The target is KH domain-containing, RNA-binding, signal transduction-associated protein 3, from Amniota; the sequence shown may be one domain of it. It belongs to a family of proteins that bind RNA through a KH domain.

Target sequence: IDKFQKGEGKEDEKYIDVVINKNMKLGQKVLIPVKQFPKFNFVGKLLGPRGNSLKRLQEETLTKMSILGKGSMRDKAKEEELRKSGEAKYFHLNDDLHVLIEVFAPPAEAYARMGHALEEIKKFLIP

The binder is an antibody Fv, a heavy-chain variable domain paired with a light-chain one.

Starting design: VH: QVQLKQSGPGLVQPGGSLSITCTVSGFFHAGYEDHWVRQSPGKGLEWLGVINSSKHPRYNTPFTSRLSINKDNSKSQVFFKMNSLQSNDTAIYYCARAFEGFAFYVEYWGQGTLVTVSA VL: DIQMTQSPVILSVSPGERVSFSCRASQSIGNSVHWYQQRTNGSPRLLIKYAHDLESGIPSRFSGSGSGTDFTLSINSVESEDIADYYCQQWKRFPLTFGAGTKLELK

Folding the sequences together gives this model.
């Protein structure tokens, strides 16, 4: 016998808004451990030849990855110039070196992509 | 659902201090910036400052000497404190949250806190 | 500081009409403009980002155009729910600044 237990009538007009497959935005900053390994070129490892390693990583994980923060630009004099310029897009140059991972997808897929990206990027953060 | 809930409202005497707590719910992952914007009939919308996910703040220049923005990521709270208020500081103060990146496009706004500065 | 000048101050239109909001920056800022809607007693609501990109959940009757110093928000066919104040905001340089707003009202 299929008997469904309903709650008391006092809460019957309370509705759950079921929104299926709407995209959500996820972002994670992953610190690059330059303090622990000061001689290692993490930016070079992450980018690979002509940036192809980072491109492949983004394609495999279906995420957007940006190397940001202090030390993210090759030209350190230019980096300092831009940091002091007052341009809002360079606000991140005041932060420690990191990778920003971004996902825009339905909730279940967004979490799966982020988890996959975090597992893959760990391989690049070990010397 | 994402919500930014602000403490308030406030009545402040000239020379006094303003403190507003913005409590954020519905976010589970870091990667956002918290901005403060006020709105008054005389000046419209005025950006006051920002604090990023690493707790690095930036203030609008006229406010640097009397404004402090802090946050507690573990409690999902953002704190706004401004000192030395005068009558022209009367405004609605908003906390606002943006996904951290290269631009301030604010997707989520608090309900606003009306602050009146009068004797 | 970059000044954002909005015109006109008030737009009065009939439902179904096309309307355009003007925003001018005091210096060239590329596409570094966002547009917000604010209804009476409400908080601002993001409509357009990067001058052209419609925010998720915003009706397709809204669009943005322009680059450099001159920017336009358009509503293709105004609906009664569009009665609000509209603001442009630049993000090219700190401090971030807003225009003074344009009020949309129905005739």
């Amino acid at each position: 016998i299929d008997k469904f237990q309903k709650g008391e009538g006092k809460e019957d007009e309370k509705y759950i808004d079921v929104v299926i497959n709407k995209n959500m935005k996820l972002g994670q900053k992953v610190l690059i451990p330059v303090k622990q390994f000061p001689k290692f070129n993490f930016v070079g490892k992450l980018l690979g030849p002509r940036g192809n390693s980072l491109k492949r990583l983004q394609e495999e994980t279906l995420t957007k990855m940006s190397i940001l923060g202090k030390g993210s630009m090759r030209d350190k004099a230019k980096e300092e110039e831009l940091r002091k310029s007052g341009e809002a897009k360079y606000f991140h140059l005041n932060d420690d070196l990191h990778v920003l991972i971004e996902v825009f997808a339905p909730p279940a897929e967004a979490y799966a992509r982020m988890g996959h990206a975090l597992e893959e990027i760990k391989k690049f953060l070990i010397p | 659902q994402v919500q930014l809930k602000q403490s308030g409202p406030g009545l402040v005497q000239p020379g006094g201090s303003l403190s507003i707590t913005c409590t954020v719910s519905g976010f589970f992952h870091a990667g956002y910036e918290d901005h403060w914007v006020r709105q008054s009939p005389g000046k419209g919308l005025e950006w006051l400052g920002v604090i990023n996910s690493s707790k690095h703040p930036r203030y609008n220049t006229p406010f640097t000497s009397r404004l402090s923005i802090n946050k507690d990521n573990s409690k999902s709270q953002v704190f706004f404190k401004m000192n030395s208020l005068q009558s022209n500081d009367t405004a609605i103060y908003y906390c606002a949250r943006a996904f951290e990146g290269f631009a301030f496009y604010v997707e989520y706004w608090g309900q606003g806190t009306l602050v009146t500065v009068s004797a | 500081d970059i000044q954002m000048t909005q015109s006109p101050v008030i737009l009065s239109v009939s439902p179904g009409e096309r309307v355009s909001f003007s925003c001018r920056a005091s210096q060239s800022i590329g596409n570094s403009v966002h547009w917000y809607q604010q209804r009476t007693n409400g908080s601002p609501r993001l409509l357009i980002k990067y001058a052209h990109d419609l925010e998720s959940g915003i009706p397709s009757r809204f669009s943005g155009s322009g680059s450099g110093t001159d920017f336009t928000l358009s509503i293709n066919s105004v609906e009664s729910e569009d009665i609000a104040d509209y603001y442009c905001q630049q993000w090219k340089r700190f401090p971030l600044t807003f225009g003074a707003g344009t009020k949309l009202e129905l005739k």

Residues are numbered sequentially along each chain, not by an antibody scheme. Every structure and every effect on binding described here is a presumably reasonable guess from a structure prediction model, not a measurement.

In the starting design, the heavy chain covers most of the site. In CDR-H2, Val50, Asn52, His56 and Arg58 gather around the target's Phe91. Asn52 also hydrogen-bonds to target Asp95, His56 also touches target Asn94, and Ser53 and Ser54 hydrogen-bond to target Lys29. In CDR-H3, Phe99 lies along target Lys25, Leu26, Gly27 and Glu102, Glu100 forms a salt bridge with Lys29, Phe102 rests against Leu68 and His92, and Tyr105 hydrogen-bonds to Lys25. The light chain contributes CDR-L3: Lys92 and Phe94 pair backbone to backbone with target Ala88 and Gly86, Phe94 also touches Ala88 and Phe91, and the Arg93 side chain hydrogen-bonds to the backbone of Ser85 while lying against Gly86 and Glu87. This design is the first incumbent, the running best against which each mutant is compared.

### Mutant 1: heavy-chain 52, light-chain 92

The substitutions are heavy-chain p.Asn52Lys and light-chain p.Lys92Leu. Asn52 touches target Phe91 and hydrogen-bonds to Asp95; Lys92 holds Ala88 through its backbone. Once both are made, the interaction with the target is predicted to be severely undermined, and the incumbent stays. The model finds no reliable placement for this mutant, so there are no new contacts to read. Lysine's charge should suit Asp95, so charge at position 52 does not explain the result; its longer side chain may fit poorly.

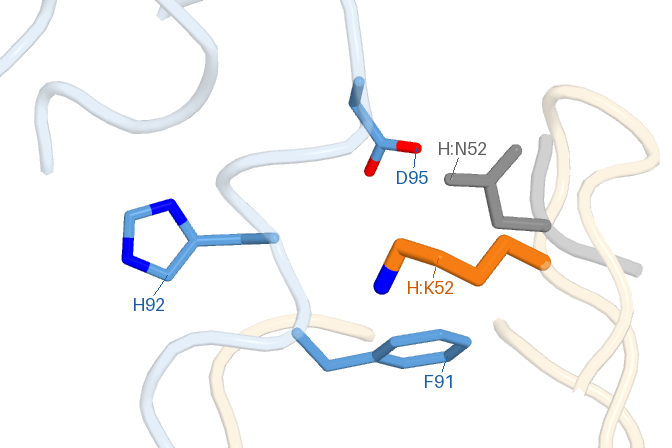
Close-up of heavy-chain p.Asn52Lys near target Phe91, His92 and Asp95, with the old side chain in gray, the new one in orange and the target's residues in blue. The close-ups each come from a single predicted structure, whose polar contacts are dashed; some don't hold up in repeat predictions, and the text doesn't count them.

### Mutant 2: heavy-chain 30, 56, 99 and 102

Four heavy-chain substitutions come together: p.Ala30Asn, p.His56Asn, p.Phe99Asp and p.Phe102Ile. Ala30 only grazes target Gly27 and Gln28, while His56, Phe99 and Phe102 make the contacts described above. With these changes, binding comes out about equal to the incumbent in the prediction, and none is carried forward. Asn56 now hydrogen-bonds to the backbone of Asn94 and to Asp95, and Asp99 forms a salt bridge with Lys25. Ile102 loses the contacts of Phe102. New polar contacts probably make up for lost aromatic ones.

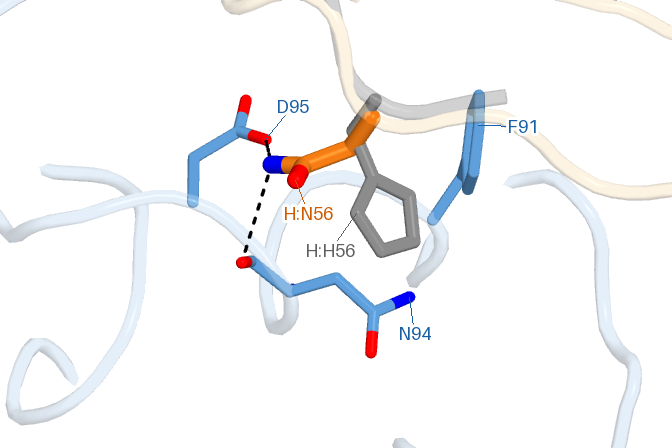
Close-up of heavy-chain p.His56Asn near target Phe91, Asn94 and Asp95.

### Mutant 3: heavy-chain 53 and 56

Here heavy-chain p.Ser53Asp joins p.His56Asn. Ser53 hydrogen-bonds to target Lys29, and His56 lies against Phe91 and Asn94. The complex formed by the target and this mutant is likely tighter than with the incumbent. Asp53 makes a salt bridge with Lys29, and Asn56 hydrogen-bonds to Asp95 and to the backbone of Asn94. An acid facing a lysine is a natural match and may account for the gain, though the two changes are not separated. Both are carried forward, and this mutant is the new incumbent. In it, Ala30 pairs with Gly27 through its backbone, Ser54 touches Asp95 instead of Lys29, and light-chain Arg93 also forms a salt bridge with Glu87.

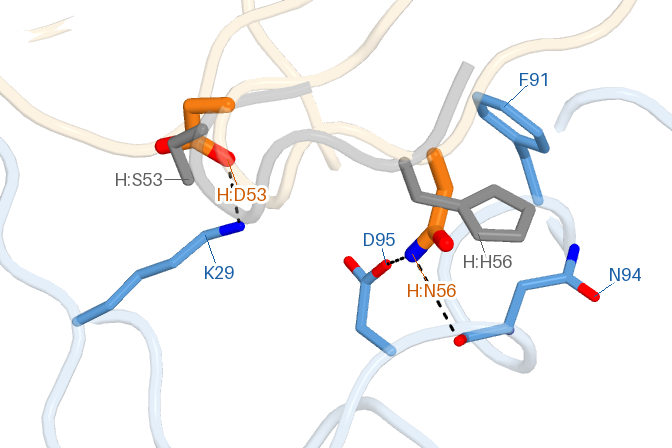
Close-up of heavy-chain p.His56Asn and p.Ser53Asp near target Lys29, Phe91, Asn94 and Asp95.

### Mutant 4: heavy-chain 29 and 102, light-chain 92 and 96

The substitutions are heavy-chain p.His29Tyr and p.Phe102Tyr with light-chain p.Lys92Tyr and p.Leu96Ile. His29 lies against target Lys25, Leu26 and Gly27; Phe102 has no steady contact in this incumbent; Lys92 pairs with Ala88 through its backbone; Leu96 only brushes Ala88. Introduced into the incumbent, the set produces a predicted loss in binding, and the incumbent stays. Yet Tyr29 gains a hydrogen bond to Glu102, Tyr102 reaches Leu68, and Tyr92 keeps its backbone pairing and adds a hydrogen bond to Glu87. The contacts do not explain the loss.

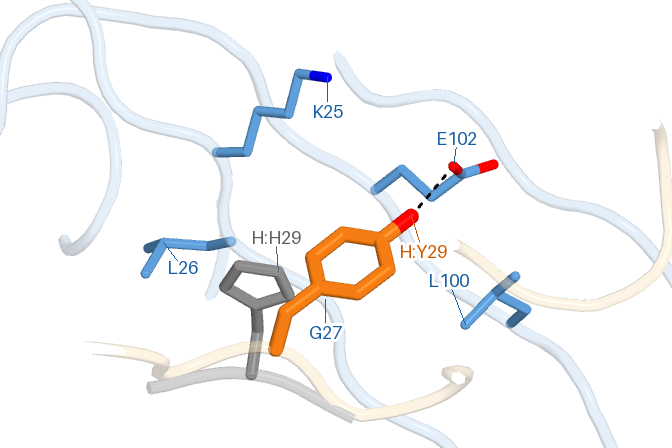
Close-up of heavy-chain p.His29Tyr near target Lys25, Leu26, Gly27, Leu100 and Glu102.

### Mutant 5: heavy-chain 30, 31 and 102, light-chain 93

Heavy-chain p.Ala30Leu, p.Gly31Asp and p.Phe102His are combined with light-chain p.Arg93Phe. Ala30 pairs with target Gly27 and touches Gln28 and Lys29, Gly31 skims Lys29 and Leu100, and Arg93 holds Glu87 and the backbone of Ser85. In this binder, the set is predicted to reduce binding sharply, so the incumbent stays. The binder shifts on the target. Phe93 still touches Glu87 but cannot form the salt bridge, and Asp31 sits near the like-charged Glu102. Both charge effects plausibly hurt; their shares are unknown.

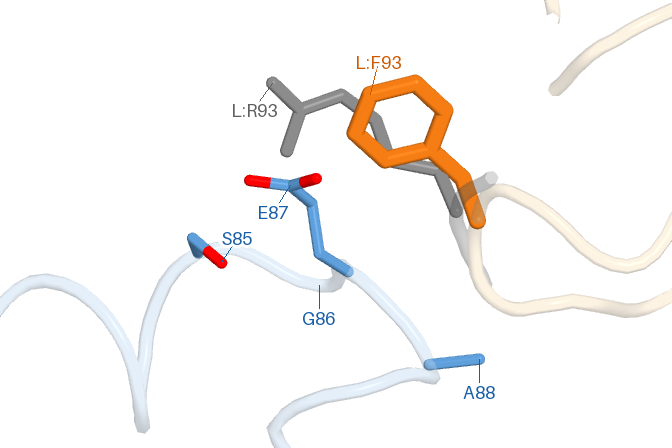
Close-up of light-chain p.Arg93Phe near target Ser85, Gly86, Glu87 and Ala88.

### Mutant 6: heavy-chain 33, 54, 58 and 99

The heavy chain takes p.Glu33Pro, p.Ser54His, p.Arg58Pro and p.Phe99Ala. Glu33 lightly meets target Phe91, Ser54 touches Asp95, Arg58 lies on Phe91, and Phe99 lies on Lys25. Once these are made, the interaction with the target is predicted to be badly undermined, and the incumbent stays. Pro33 and His54 make no steady contact, Pro58 still touches Phe91, and Ala99 keeps only a hydrogen bond from its own backbone to Lys25. Nearby, His29 and Ala30 also lose contacts. The wide loss fits the drop, but no single substitution can be blamed.

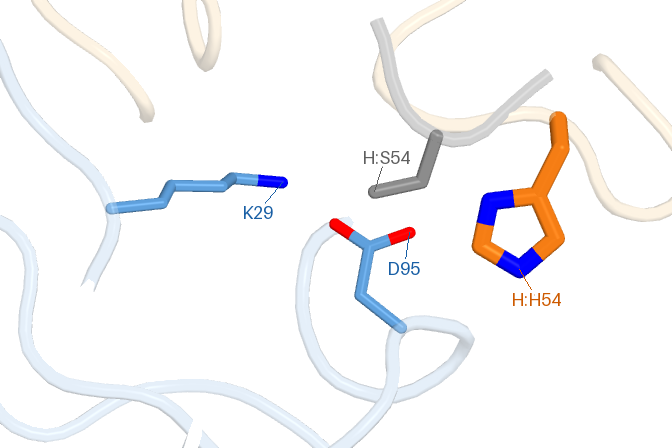
Close-up of heavy-chain p.Ser54His near target Lys29 and Asp95.

### Mutant 7: heavy-chain 30 and 31

Two CDR-H1 substitutions are made, heavy-chain p.Ala30Thr and p.Gly31Phe. Ala30 pairs with target Gly27 through its backbone and touches Gln28 and Lys29; Gly31 has only slight contact with Lys29 and Leu100. With both, binding comes out weaker than for the incumbent in the prediction, and the incumbent stays. Thr30 hydrogen-bonds to Gln28 but the backbone pairing with Gly27 is gone. Phe31 reaches Gly27, Lys29 and Leu100, while His29 loses Lys25 and Gly27. A bulky phenylalanine in place of glycine may disturb its neighbors.

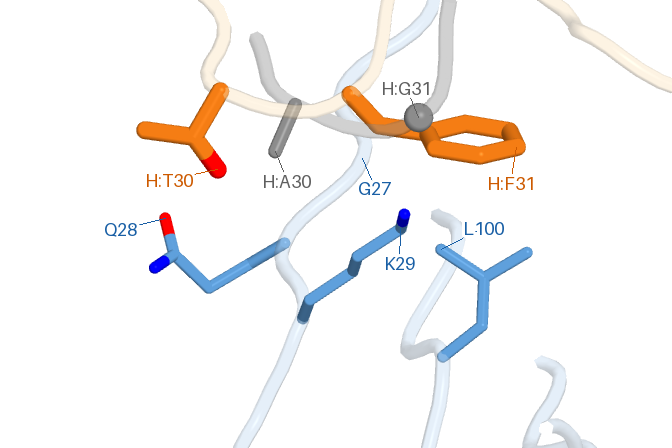
Close-up of heavy-chain p.Ala30Thr and p.Gly31Phe near target Gly27, Gln28, Lys29 and Leu100.

### Mutant 8: heavy-chain 52, light-chain 94

Heavy-chain p.Asn52Lys returns, now with light-chain p.Phe94Leu. Asn52 still holds target Phe91 and Asp95; Phe94 pairs with Gly86 through its backbone and lies against Ala88 and Phe91. The complex formed by the target and this mutant is likely far looser than with the incumbent, which stays. Again the model gives no dependable placement, so contacts cannot explain the result. Leucine lacks the aromatic ring that phenylalanine offers Phe91, but Lys52 may matter as much or more.

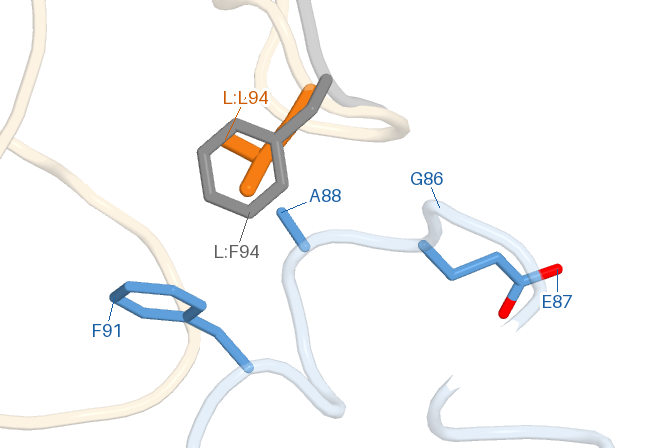
Close-up of light-chain p.Phe94Leu near target Gly86, Glu87, Ala88 and Phe91.

### Mutant 9: heavy-chain 54 and 99

The heavy chain takes p.Ser54Asn and p.Phe99Ile. Ser54 touches target Asp95, and Phe99 lies against Lys25. Introduced into the incumbent, the pair produces no net change in predicted binding, and neither is carried forward. Asn54 keeps its contact with Asp95 and adds a hydrogen bond, while Ile99 still covers Lys25. Each replacement keeps the broad character of the old residue, one polar and one apolar, which may be why little changes.

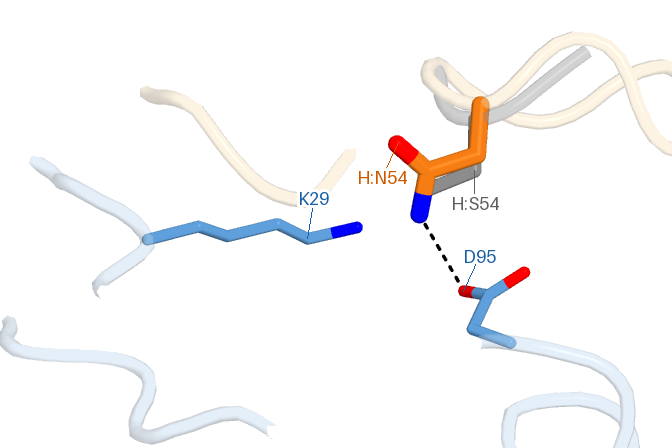
Close-up of heavy-chain p.Ser54Asn near target Lys29 and Asp95.

### Mutant 10: heavy-chain 28, 31 and 52, light-chain 94

Heavy-chain p.Phe28Asn, p.Gly31Thr and p.Asn52Glu are joined by light-chain p.Phe94Tyr. Phe28 just reaches target Leu26 and Gly31 has slight contact with Lys29 and Leu100; Asn52 and light-chain Phe94 hold their usual places, both against Phe91. In this binder, the set is predicted to reduce binding greatly, and the incumbent stays. No trustworthy placement emerges. Glu52 would bring a negative charge toward Asp95, a likely source of repulsion, though the other changes may contribute.

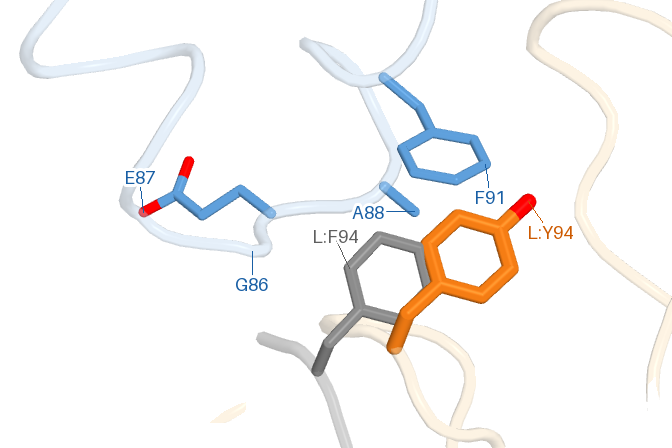
Close-up of light-chain p.Phe94Tyr near target Gly86, Glu87, Ala88 and Phe91.

### Mutant 11: heavy-chain 52 and 56

The substitutions are heavy-chain p.Asn52His and p.Asn56Asp. Asn52 touches target Phe91 and hydrogen-bonds to Asp95; Asn56 hydrogen-bonds to Asp95 and to the backbone of Asn94. Once both are made, the interaction with the target is predicted to be heavily undermined, and the incumbent stays. His52 keeps both of the old contacts, but Asp56 makes none that is steady. Repulsion between Asp56 and Asp95 is a plausible reason, though His52 is not cleared.

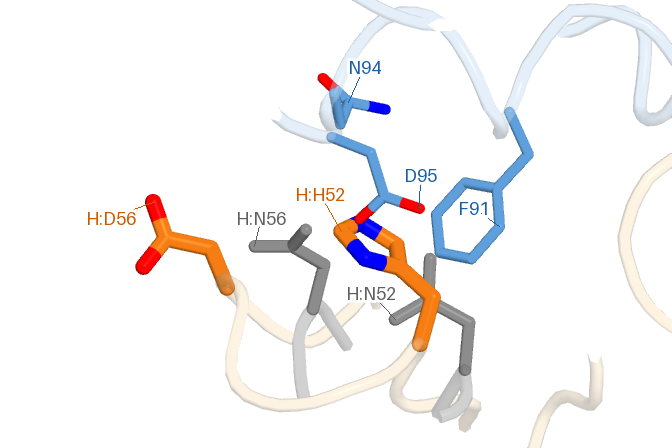
Close-up of heavy-chain p.Asn52His and p.Asn56Asp near target Phe91, Asn94 and Asp95.

### Mutant 12: heavy-chain 28 and 52

Heavy-chain p.Phe28Val is paired with p.Asn52Leu. Phe28 has only a marginal contact with target Leu26, while Asn52 serves both Phe91 and Asp95. With these changes, binding comes out much weaker than for the incumbent in the prediction, and the incumbent stays. Val28 now touches Tyr111. Leu52 stays on Phe91 but, being apolar, cannot hydrogen-bond to Asp95, and nearby Asp53 loses its salt bridge with Lys29. Those polar losses probably outweigh the gains.

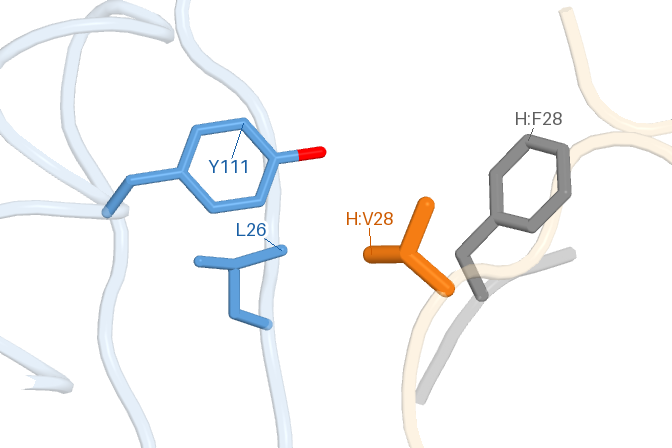
Close-up of heavy-chain p.Phe28Val near target Leu26 and Tyr111.

### Mutant 13: heavy-chain 30, 56, 57 and 99

The heavy chain takes p.Ala30Asn, p.Asn56Phe, p.Pro57Phe and p.Phe99Asp. Ala30 pairs with target Gly27, Asn56 hydrogen-bonds to Asp95 and the backbone of Asn94, Pro57 slightly meets Phe91, and Phe99 covers Lys25. The complex formed by the target and this mutant is likely far looser than with the incumbent, which stays. Phe56 still touches Asn94 but cannot replace the side-chain hydrogen bonds, Phe57 finds no steady partner, and Asp99 hardly meets Lys25. Asp53 also loses Lys29. The lost polar contacts fit the drop, without isolating a cause.

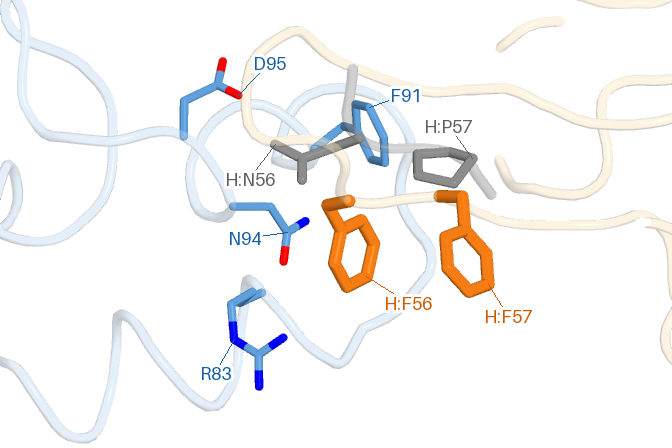
Close-up of heavy-chain p.Asn56Phe and p.Pro57Phe near target Arg83, Phe91, Asn94 and Asp95.

### Mutant 14: heavy-chain 28 and 29

Two neighbors change, heavy-chain p.Phe28Ala and p.His29Ser. Phe28 makes slight contact with target Leu26, and His29 lies against Lys25, Leu26 and Gly27. Introduced into the incumbent, the pair produces no net change in predicted binding, and neither is carried forward. Ala28 remains at the margin. Ser29 keeps Leu26 and gains a hydrogen bond to the backbone of Gly27, which may offset the smaller contact area.

### Mutant 15: heavy-chain 28 and 52

Heavy-chain p.Phe28Leu accompanies p.Asn52Glu. Phe28 is again peripheral, near target Leu26, and Asn52 holds Phe91 and Asp95. In this binder, the pair is predicted to reduce binding drastically, so the incumbent stays. The model cannot settle on a placement. Glutamate's negative charge near Asp95 is the likelier problem, given how little Phe28 touches.

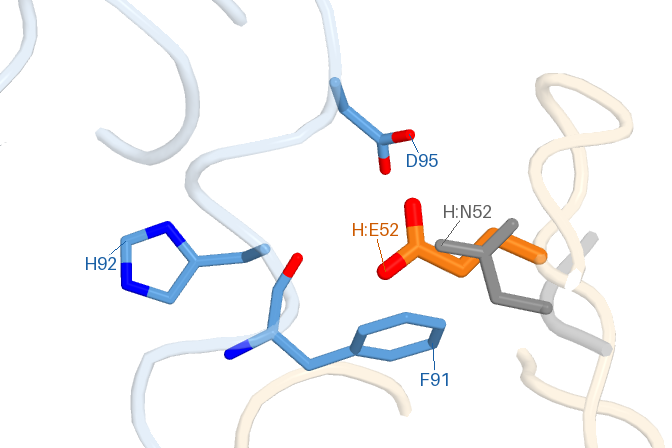
Close-up of heavy-chain p.Asn52Glu near target Phe91, His92 and Asp95.

### Mutant 16: heavy-chain 54 and 99

The substitutions are heavy-chain p.Ser54Asp and p.Phe99His. Ser54 touches target Asp95, and Phe99 lies against Lys25. Once both are made, the interaction with the target is predicted to be undermined, and the incumbent stays. Asp54 gains a salt bridge with Lys29 but sits close to Asp95, and His99 still covers Lys25. Repulsion between the two acids may cancel the benefit of the salt bridge, although His99 could also play a part.

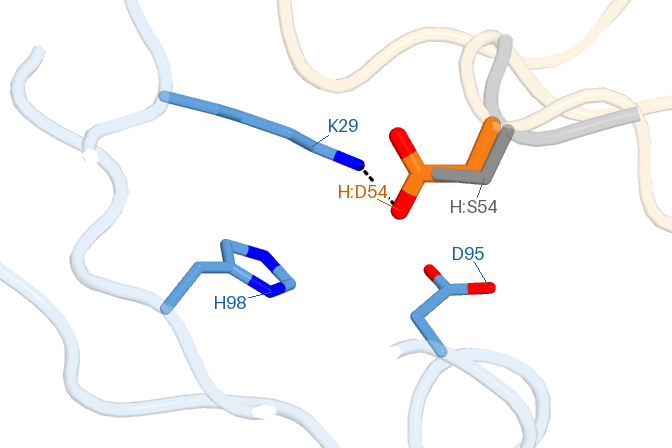
Close-up of heavy-chain p.Ser54Asp near target Lys29, Asp95 and His98.

### Mutant 17: heavy-chain 29, 33 and 104, light-chain 31

Heavy-chain p.His29Ser, p.Glu33Leu and p.Phe104Trp are combined with light-chain p.Asn31Asp. His29 lies against target Lys25, Leu26 and Gly27, Glu33 only skims Phe91, Phe104 touches Ala88 and Lys89, and light-chain Asn31 has no steady contact. With these changes, binding comes out stronger than for the incumbent in the prediction. Ser29 keeps Leu26 and hydrogen-bonds to the backbone of Gly27, and Leu33 now rests on Phe91. Trp104 has only a faint contact with Lys89, and light-chain Asp31 has none that is steady. An apolar leucine suits Phe91 better than a charged glutamate, a plausible source of the gain, but the four are untested apart. All four are carried forward.

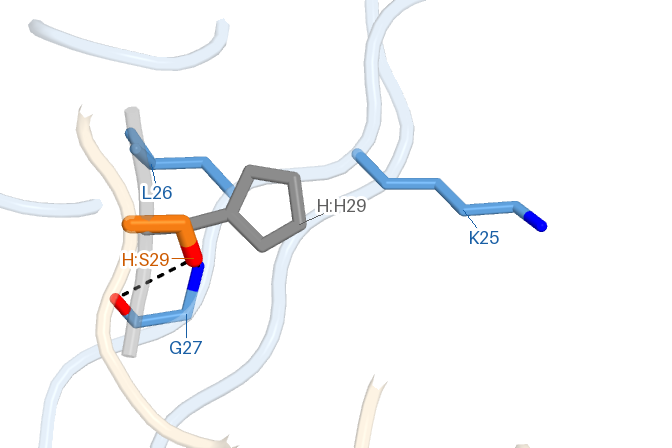
Close-up of heavy-chain p.His29Ser near target Lys25, Leu26 and Gly27.

### The best design and what the target wants

The last mutant is the overall best, and its binding is predicted to be far stronger than the starting design's. It carries heavy-chain p.His29Ser, p.Glu33Leu, p.Ser53Asp, p.His56Asn and p.Phe104Trp, and light-chain p.Asn31Asp.

Best design: VH: QVQLKQSGPGLVQPGGSLSITCTVSGFFSAGYLDHWVRQSPGKGLEWLGVINDSKNPRYNTPFTSRLSINKDNSKSQVFFKMNSLQSNDTAIYYCARAFEGFAWYVEYWGQGTLVTVSA VL: DIQMTQSPVILSVSPGERVSFSCRASQSIGDSVHWYQQRTNGSPRLLIKYAHDLESGIPSRFSGSGSGTDFTLSINSVESEDIADYYCQQWKRFPLTFGAGTKLELK

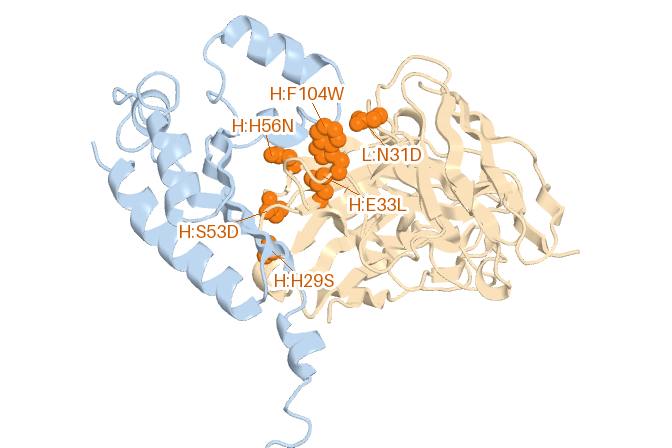
The whole complex of the best design, with the target in pale blue, the binder in pale orange and the side chains that differ from the start as orange spheres.

The predictions favor a binder that surrounds the target's Phe91 and answers the charges beside it. Heavy-chain position 52 is the most demanding: asparagine touches Phe91 and hydrogen-bonds to Asp95, and every mutant with lysine, glutamate, histidine or leucine there fares far worse, though always with other changes present. Position 33 appears to welcome an apolar leucine against Phe91.

Near Lys29, the predictions favor an acid at heavy-chain 53, with Glu100 in support. Near Asp95, they favor neutral polar side chains: asparagine at 56, and serine or asparagine at 54. Aspartate at 56 or 54 appears only in weaker mutants, so an acid is best kept to the lysine side.

In CDR-H1, a small serine at 29 works well against Leu26 and Gly27. Alanine at 30 and glycine at 31 look safest, since the bulkier or charged replacements tried at 31 all come with losses. Position 99 is more forgiving: isoleucine, and aspartate in one setting, accompany unchanged binding.

On the light chain, the predictions favor keeping Arg93 for Glu87 and the Ser85 backbone, and Phe94 for Ala88 and Phe91. Lys92 holds Ala88 through its backbone, yet both mutants that replace it are weaker. These light-chain lessons, like most here, rest on combined substitutions and remain tentative.